# Editing a nanobody against a SnoaL-like protein

The surface this nanobody covers spans several strands, neighbouring loops, a short stretch of helix and the C-terminal tail of a SnoaL-like domain-containing protein from Bacteroidota. All structures and outcomes here are computed predictions rather than measurements.

Target: MTNDKFRIVFEKYLDAFAKESPAEQEQLLNSSVAEDVIFTNPGVDGRGRSSLLAHATGFQKKFPGGYFRVNWFRQQHGQLLSEWTQYDQQGQALFTAHSYGRLNEDGLLIHLAGFWADGAV

Starting nanobody: QVQLVESGGGLVQAGGSLRLSCAASGFTSSSAVIAWYRQAPGKEREWVAAIEGRISFPRYADSVKGRFTISRDNAKNTVYLQMNSLKPEDTAVYYCNVNLPDRGGNIYTYWGQGTQVTVSA

Predicted structure:
């Protein structure tokens, strides 16, 4: 898979969080993450595409109109590292974090890990 | 407690320079988006510059690109705004701002008290 394809798949995964319709979120996740995906971040240690869909749906409830943009992207050996920023509906940058990802041979994300520091720690 | 304290404002002639500081405490700034905003009399507060992530990724409003440089010193938990080639239209109260996530991804917004910058013709 070329570097452009890895980035496209990762951005599709991020874009799933930006859709208000759970059906649209599911369509994007079906084409970006594996059914048995492992996903973690400071607040979540989860498995499975359906669990990830619930997380994405919850994101839109907390941040209506929120979205993510990639600042930079690196890949090697089926692994990716990216820095991204979360934006509110008005386009204000909220915070920046990093993600690791690993893709399977079919080009779907099988492992996603997000990293950010707790604000008050 | 999260605190932001701006300093470095003052009176300067057009074409001159000032360096603003935003001293932050009560949080780890390496993951935070720290931004400078400014508010001129009778105008809405406008975004000026932001620095994102641990590896500094600066962003600027078009009106200040090439003249202003944002930087951070993580050891001092301080963000700087170097303002060069100042113009009378840069006259404003300058505020620093931070958005901090908790473990669950809720975002909390904090503002400093501001520092006055006045640029004489």
């Amino acid at each position: 898979m070329t570097n452009d394809k890895f980035r496209i798949v990762f951005e599709k995964y991020l874009d799933a969080f930006a859709k208000e319709s759970p059906a649209e979120q599911e369509q994007l996740l079906n084409s970006s993450v594996a059914e048995d995906v492992i996903f973690t971040n400071p607040g979540v240690d989860g498995r499975g595409r359906s669990s990830l869909l619930a997380h994405a749906t919850g994101f839109q409830k907390k941040f209506p109109g929120g979205y993510f943009r990639v600042n930079w992207f690196r890949q090697q050996h089926g692994q990716l590292l990216s820095e991204w920023t979360q934006y509110d509906q008005q386009g204000q940058a909220l915070f920046t974090a990093h993600s690791y990802g690993r893709l399977n041979e079919d080009g779907l994300l099988i492992h996603l890990a997000g990293f950010w520091a707790d604000g008050a720690v | 407690q999260v605190q932001l304290v701006e300093s470095g404002g003052g009176l300067v002639q057009a074409g001159g320079s000032l360096r603003l500081s935003c001293a932050a405490s009560g949080f780890t700034s390496s993951s935070a988006v720290i931004a400078w905003y400014r508010q001129a009399p009778g105008k809405e507060r406008e975004w000026v510059a932001a620095i994102e992530g641990r590896i500094s990724f600066p962003r600027y409003a078009d009106s200040v690109k090439g003249r202003f440089t944002i930087s951070r010193d993580n050891a001092k938990n301080t963000v700087y705004l170097q303002m060069n080639s100042l113009k009378p239209e840069d006259t404003a109260v300058y505020y620093c701002n931070v958005n901090l996530p908790d473990r669950g991804g809720n975002i909390y917004t904090y503002w400093g008290q501001g520092t006055q910058v006045t640029v004489s013709a």

Numbering runs sequentially along each chain, not by an antibody scheme. Each round edits the working design, the best nanobody so far, usually in the binding loops called CDRs. The starting design has no reliably modelled pose.

## Round 1: Glu52 to Phe

Q: What happens when an aromatic ring replaces an acid in CDR2?

A: The edit is predicted to be strongly beneficial and is carried forward. Where Glu52 had no dependable placement, Phe52 rests against target Thr85 and Ala93. This small, uncharged patch probably accommodates a ring more readily than a charge.

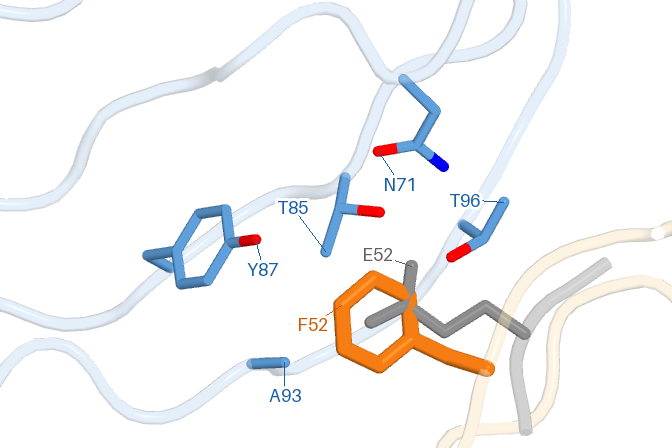
Glu52 to Phe near target Thr85, Tyr87 and Ala93, with the old side chain gray, the new one orange and target residues blue. Each close-up shows one of several predicted models, with close polar atoms joined by dashes; the text follows the consensus of the predictions, so the two can differ.

## Round 2: Ser31 to Asn, Arg54 to Ser, Asp102 to Gly

Q: How does the binder respond to an edit in each CDR?

A: Expected affinity falls sharply, so the working design stands. Ser31 loses its hydrogen bonds to target Thr96, and the backbones at 54 and 102 lose theirs to target Glu83 and Trp116. The binder shifts, leaving Asn31 and Ser54 just grazing target Arg69. No single edit can be blamed from this round.

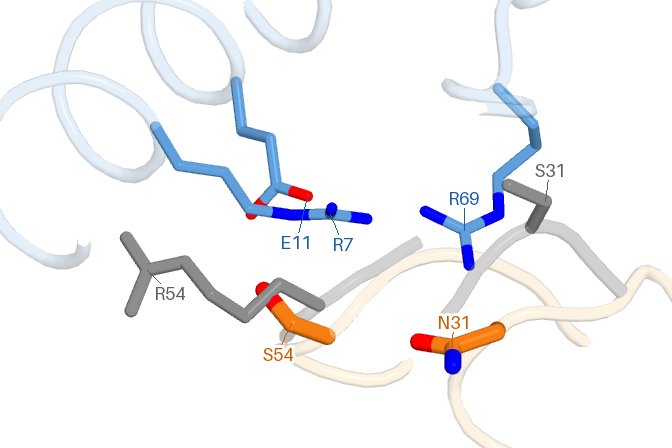
Ser31 to Asn and Arg54 to Ser near target Arg7, Glu11 and Arg69, with the old binder laid onto the new pose.

## Round 3: Asp102 to Gly

Q: What does this CDR3 edit do alone?

A: It is predicted to be strongly deleterious and is dropped. Asp102 bonds to target Trp116 through its backbone, yet with glycine no reliable pose emerges. The added flexibility may unsettle the loop.

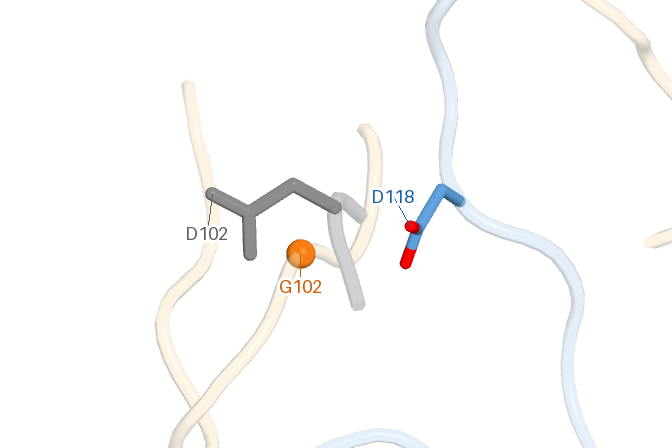
Asp102 to Gly beside target Asp118.

## Round 4: Phe27 to Asn, Leu100 to Ile, Asp102 to Asn

Q: What comes of one CDR1 edit and two conservative CDR3 edits?

A: Together they are expected to reduce affinity greatly, and none is kept. In the working design, Phe27 brushes the target's tail, Leu100 lies against target Gly119 and Asp102 bonds to target Trp116. The variant cannot be placed confidently, leaving the individual effects unknown.

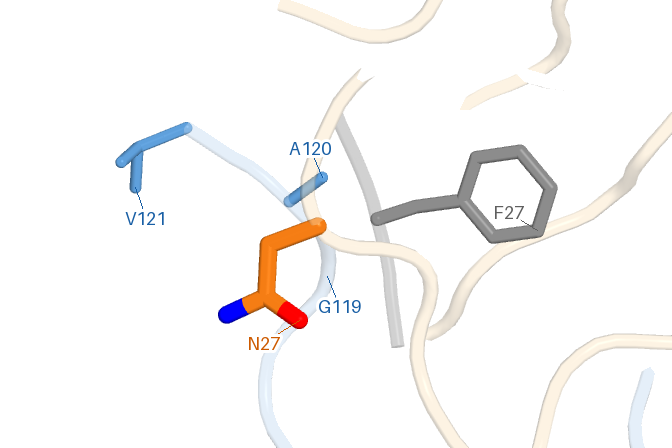
Phe27 to Asn beside target Gly119, Ala120 and Val121.

## Round 5: Gly53 to Met

Q: How does a long side chain fare at this CDR2 glycine?

A: The prediction is strongly deleterious, and glycine stays. Gly53 skims target Asn71, Glu83 and Thr96, whereas Met53 finds no lasting partner. Binder Arg54 trades its backbone bond to target Glu83 for a salt bridge, but binder Val33 loses target Phe95. The extra bulk may prevent close seating on the strands.

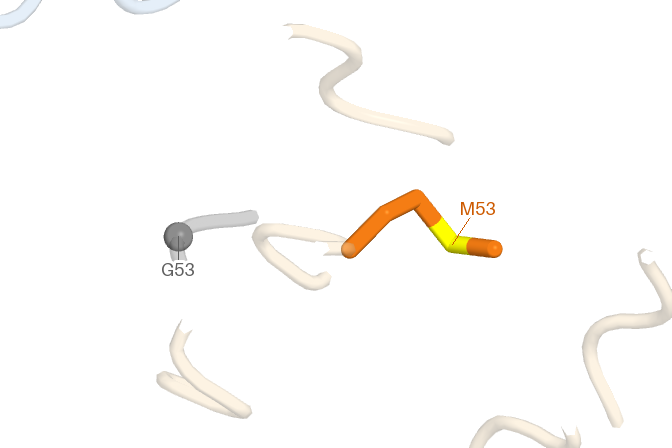
Gly53 to Met, with the old binder laid onto the new pose and no target residue close enough to draw.

## Round 6: Gly105 to Phe

Q: What does a ring do at this CDR3 glycine?

A: A large reduction in affinity is expected, so the edit is discarded. Gly105 lightly touches target Phe63 and Trp116, but the variant has no dependable pose. Despite those aromatic neighbours, the loop may need glycine's small size or backbone freedom.

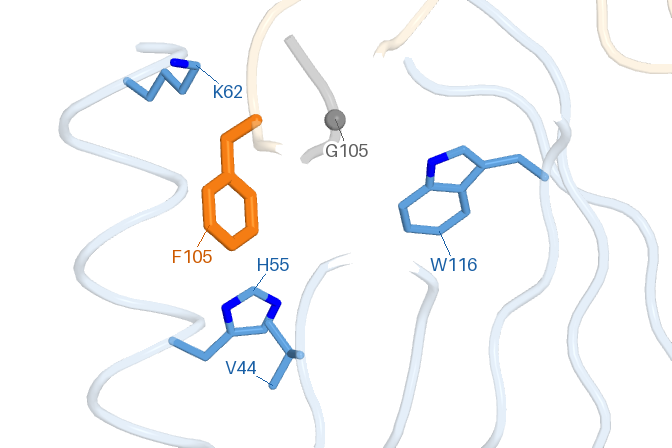
Gly105 to Phe near target Val44, His55, Lys62 and Trp116.

## Round 7: Gly26 to Leu, Phe52 to Ser, Pro101 to Leu

Q: What follows from these edits across CDR1, CDR2 and CDR3?

A: The set is predicted to be highly deleterious and is rejected. Gly26 and Pro101 pair backbone to backbone with target Val121 and Gly119. Pro101 also nestles against target Phe95 and Trp116, and Phe52 covers target Thr85 and Ala93. With all three replaced, no convincing pose remains, and any of them could be responsible.

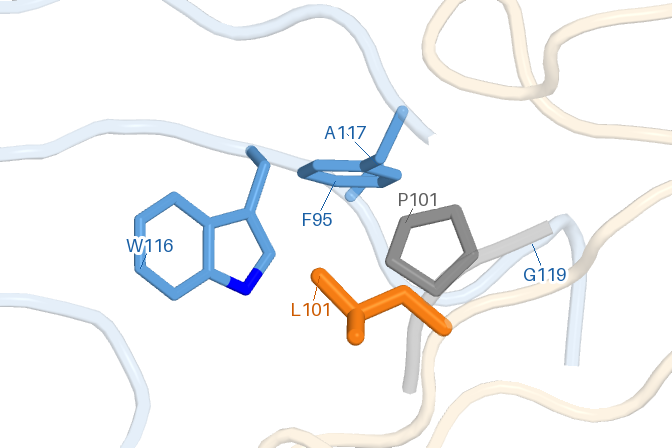
Pro101 to Leu near target Phe95, Trp116, Ala117 and Gly119.

## Round 8: Arg103 to Ile

Q: What if a branched hydrophobe replaces this CDR3 charge?

A: In this design, the edit is expected to reduce affinity sharply and is not adopted. Arg103 leans on target Pro42 while its backbone bonds to target Gly43 and Trp116. The variant has no reliable pose, and the contacts do not explain why.

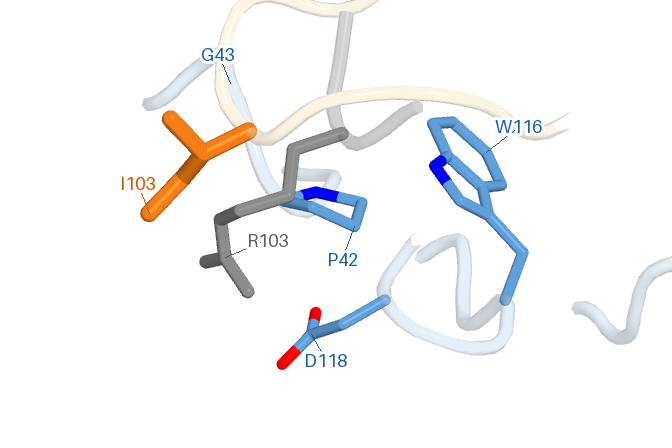
Arg103 to Ile near target Pro42, Gly43, Trp116 and Asp118.

## Round 9: Arg54 to Ser, Ile55 to Arg, Gly104 to Tyr

Q: How does moving an arginine along CDR2 combine with a ring in CDR3?

A: The combination is predicted to be beneficial and becomes the working design. Arg54 sat near the like charge of target Arg74. Ser54 removes that likely repulsion, retains the backbone bond to target Glu83 and adds hydrogen bonds to target Trp72 and Glu83.

Arg55 lies against target Trp72, where Ile55 had no steady partner. Tyr104 keeps the backbone bond to target Lys62 and adds packing against target Gly43. The edits share the credit.

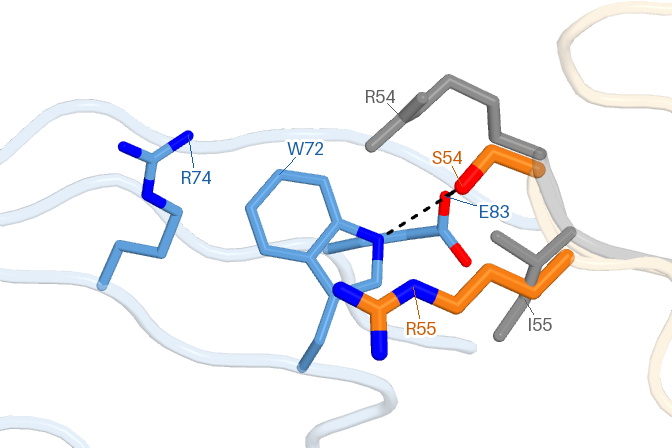
Arg54 to Ser and Ile55 to Arg near target Trp72, Arg74 and Glu83.

## Round 10: Phe52 to Ser, Gly53 to Tyr, Tyr104 to Glu

Q: What about shifting the CDR2 ring and putting an acid in CDR3?

A: Predicted affinity drops steeply, and the working design is unchanged. Ser52 gives up the ring's packing against target Thr85, Tyr87 and Ala93. Tyr53, like Met53 earlier, makes no stable contact. Glu104 still bonds to target Lys62 through its backbone but leaves target Gly43. The CDR2 edits are plausible causes, though neither is isolated.

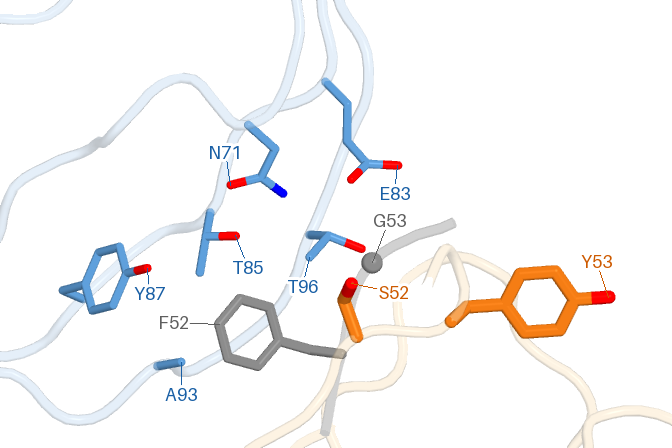
Phe52 to Ser and Gly53 to Tyr near target Glu83, Thr85, Tyr87 and Ala93.

## Round 11: Arg55 to Gln, Asp102 to Trp, Gly105 to Val

Q: How do a neutral CDR2 residue and a bulkier CDR3 fare together?

A: They are predicted to be strongly deleterious and are set aside. Gln55 only grazes target Trp72, Trp102 loses the backbone bond to target Trp116, and Val105 merely skims target Lys62 and Phe63. Binder Arg103 also loses contact with target Pro42, Gly43 and Trp116, suggesting that CDR3 rearranges.

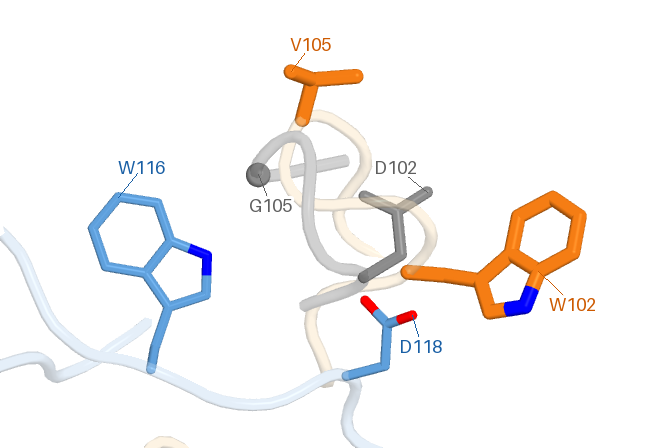
Gly105 to Val and Asp102 to Trp near target Trp116 and Asp118.

## Round 12: Asn106 to Leu

Q: What happens when this CDR3 amide becomes a hydrocarbon?

A: The edit is expected to reduce affinity, so asparagine stays. Asn106 packs against target Lys62 and hydrogen-bonds to it. Leucine's side chain cannot form that bond and makes only glancing contact, which probably explains the loss. Binder Val2 and Gly26 also let go of the target's tail.

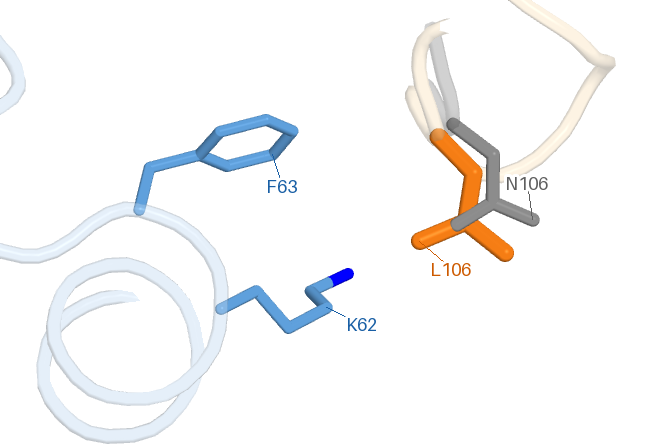
Asn106 to Leu beside target Lys62 and Phe63.

## Round 13: Ser31 to Thr, Ser54 to Glu, Pro101 to Met

Q: What do larger side chains in all three CDRs bring?

A: The predicted effect is deleterious, and the edits are not kept. Thr31 trades hydrogen bonds to target Thr96 for packing against Thr96 and His98. Glu54 still bonds to target Trp72 but brings its negative charge near target Glu83. Met101 preserves proline's contacts, so the first two edits are likelier, though unproven, causes.

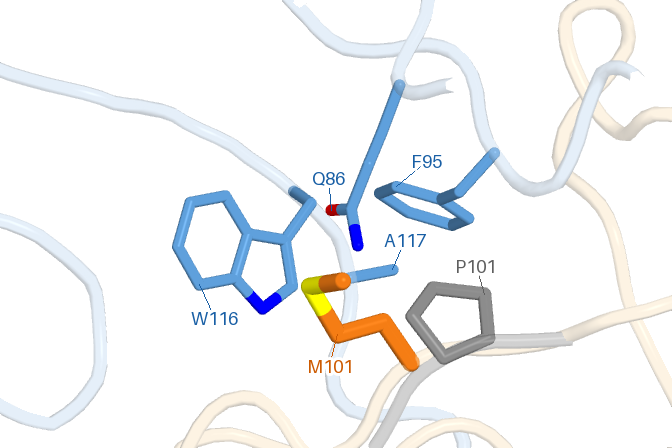
Pro101 to Met near target Gln86, Phe95, Trp116 and Ala117.

## Round 14: Asp102 to Met

Q: How does a flexible hydrophobe do at this CDR3 position?

A: It is expected to reduce affinity greatly and is dropped. The backbone bonds to target Trp116 from binder positions 102 and 103 disappear, and Met102 only brushes the target. With both glycine and methionine faring poorly alone, aspartate may be holding the loop in shape.

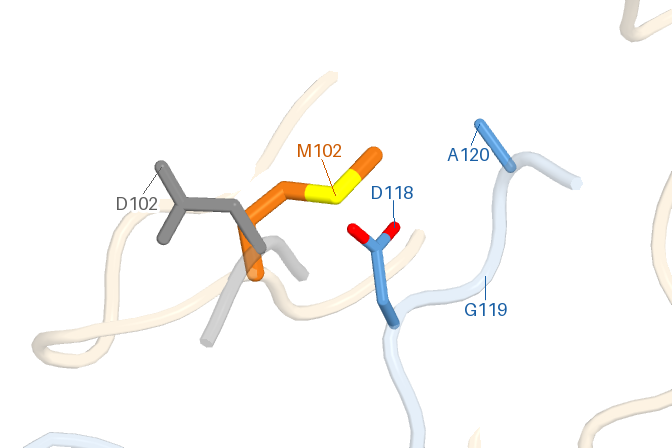
Asp102 to Met near target Asp118, Gly119 and Ala120.

## Round 15: Asn99 to Leu, Arg103 to Ile, Tyr104 to Asn

Q: What results from three edits within CDR3?

A: They are expected to enhance affinity, and all enter the working design. Leu99 gives up a hydrogen bond to the backbone of target Ala93 but stays against target Leu94. Ile103 loses arginine's hydrogen bond to target Pro42, yet packs against Pro42 and Ala117 and keeps the backbone bonds to target Gly43, Trp116 and Asp118.

Asn104 leaves target Gly43 but retains the bond to target Lys62, and binder Leu100 gains packing against target Ala120. The contrast with round 8 suggests that the effect of Ile103 depends on the surrounding sequence.

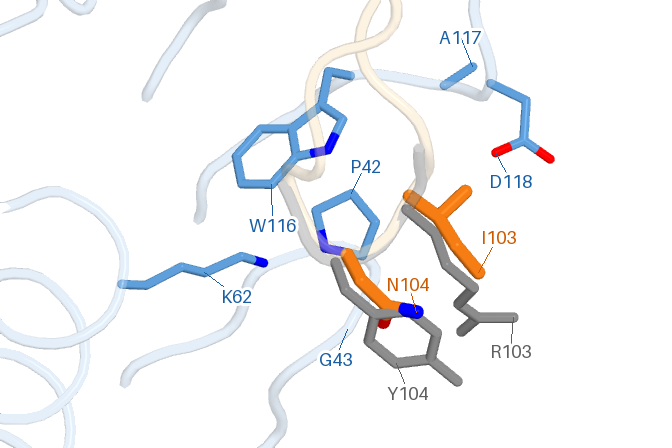
Arg103 to Ile and Tyr104 to Asn near target Pro42, Gly43, Lys62 and Ala117.

## Round 16: Val33 to Lys, Gly53 to Tyr, Asn104 to Tyr

Q: How does a CDR1 charge combine with tyrosines in CDR2 and CDR3?

A: The prediction is highly deleterious, so the working design stands. No trustworthy pose forms. Val33 sits against target Ala93, Leu94 and Phe95, a nonpolar patch probably unsuited to lysine, and Tyr53 again fills a closely placed glycine position. Tyr104 previously kept the bond that Asn104 makes to target Lys62, making it a weaker suspect.

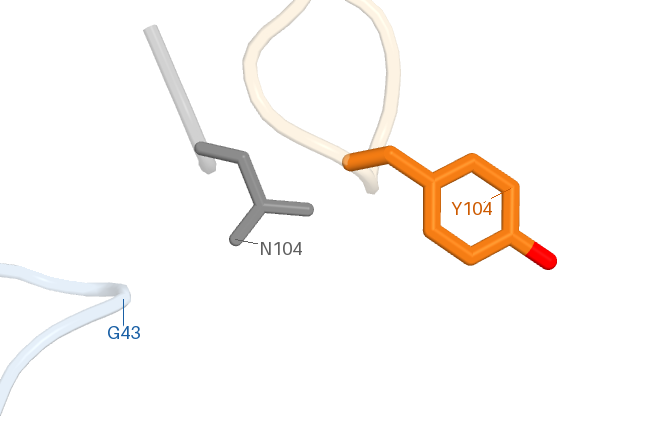
Asn104 to Tyr beside target Gly43, with the variant laid onto the earlier design's pose.

## Round 17: Leu99 to Asn

Q: What does restoring the original residue at this CDR3 position do?

A: The reversal is predicted to be deleterious, and leucine stays. Asn99 only grazes target Ala93 and Leu94, without recovering its earlier hydrogen bond, and binder Leu100 loses target Ala120. This isolates a contribution from Leu99, probably through hydrophobic packing against target Leu94.

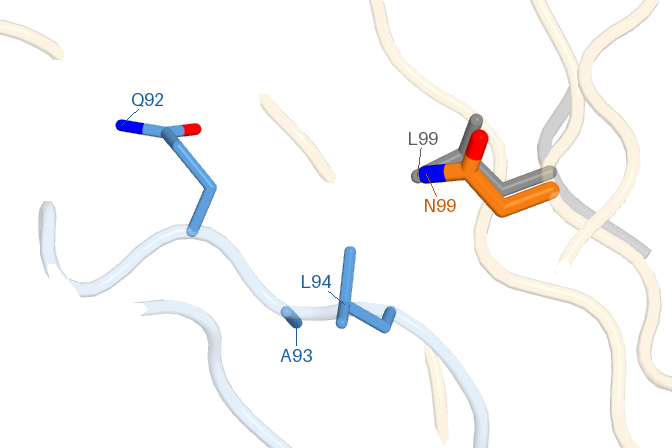
Leu99 to Asn near target Gln92, Ala93 and Leu94.

## The final design

The best design overall comes from round 15 and differs from the start at Phe52, Ser54, Arg55, Leu99, Ile103 and Asn104. Its interface is confidently modelled, and its predicted binding is far better than the starting design's.

Final nanobody: QVQLVESGGGLVQAGGSLRLSCAASGFTSSSAVIAWYRQAPGKEREWVAAIFGSRSFPRYADSVKGRFTISRDNAKNTVYLQMNSLKPEDTAVYYCNVLLPDINGNIYTYWGQGTQVTVSA

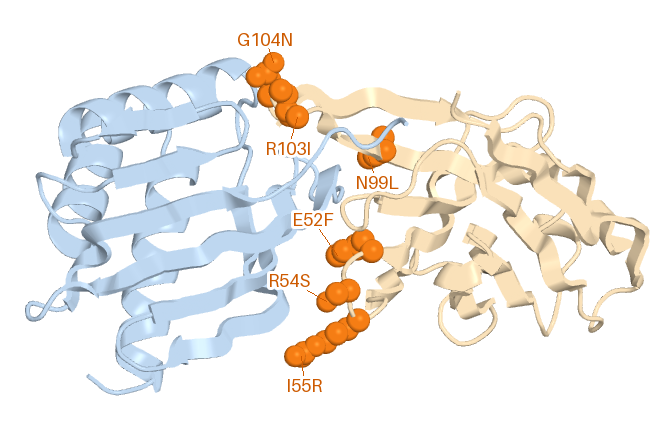
The final complex, with the target pale blue, the binder pale orange and side chains that differ from the start as orange spheres.

## What this target wants from a binder

The predictions favor nonpolar side chains over target Thr85 and Ala93 to Phe95. Binder Phe52 and Leu99 have direct support from single edits, while Val33, Pro101 and Ile107 complete the modelled packing.

Around that patch, they favor small polar residues: binder Ser31 at target Thr96, Ser54 at target Trp72 and Glu83, and Asn106 at target Lys62. Binder Arg55 adds packing against target Trp72. Backbone bonds from binder Gly26 and positions 101 to 104 secure the target's tail, loops and helix, with aspartate preferred at 102.

The predictions argue against bulk at binder Gly53 and Gly105, replacing Asp102, and a hydrophobe at 106. More tentatively, they discourage charge at 33 and at 54, where the target presents both Arg74 and Glu83. Isoleucine at 103 is supported only alongside the other residues of the final design.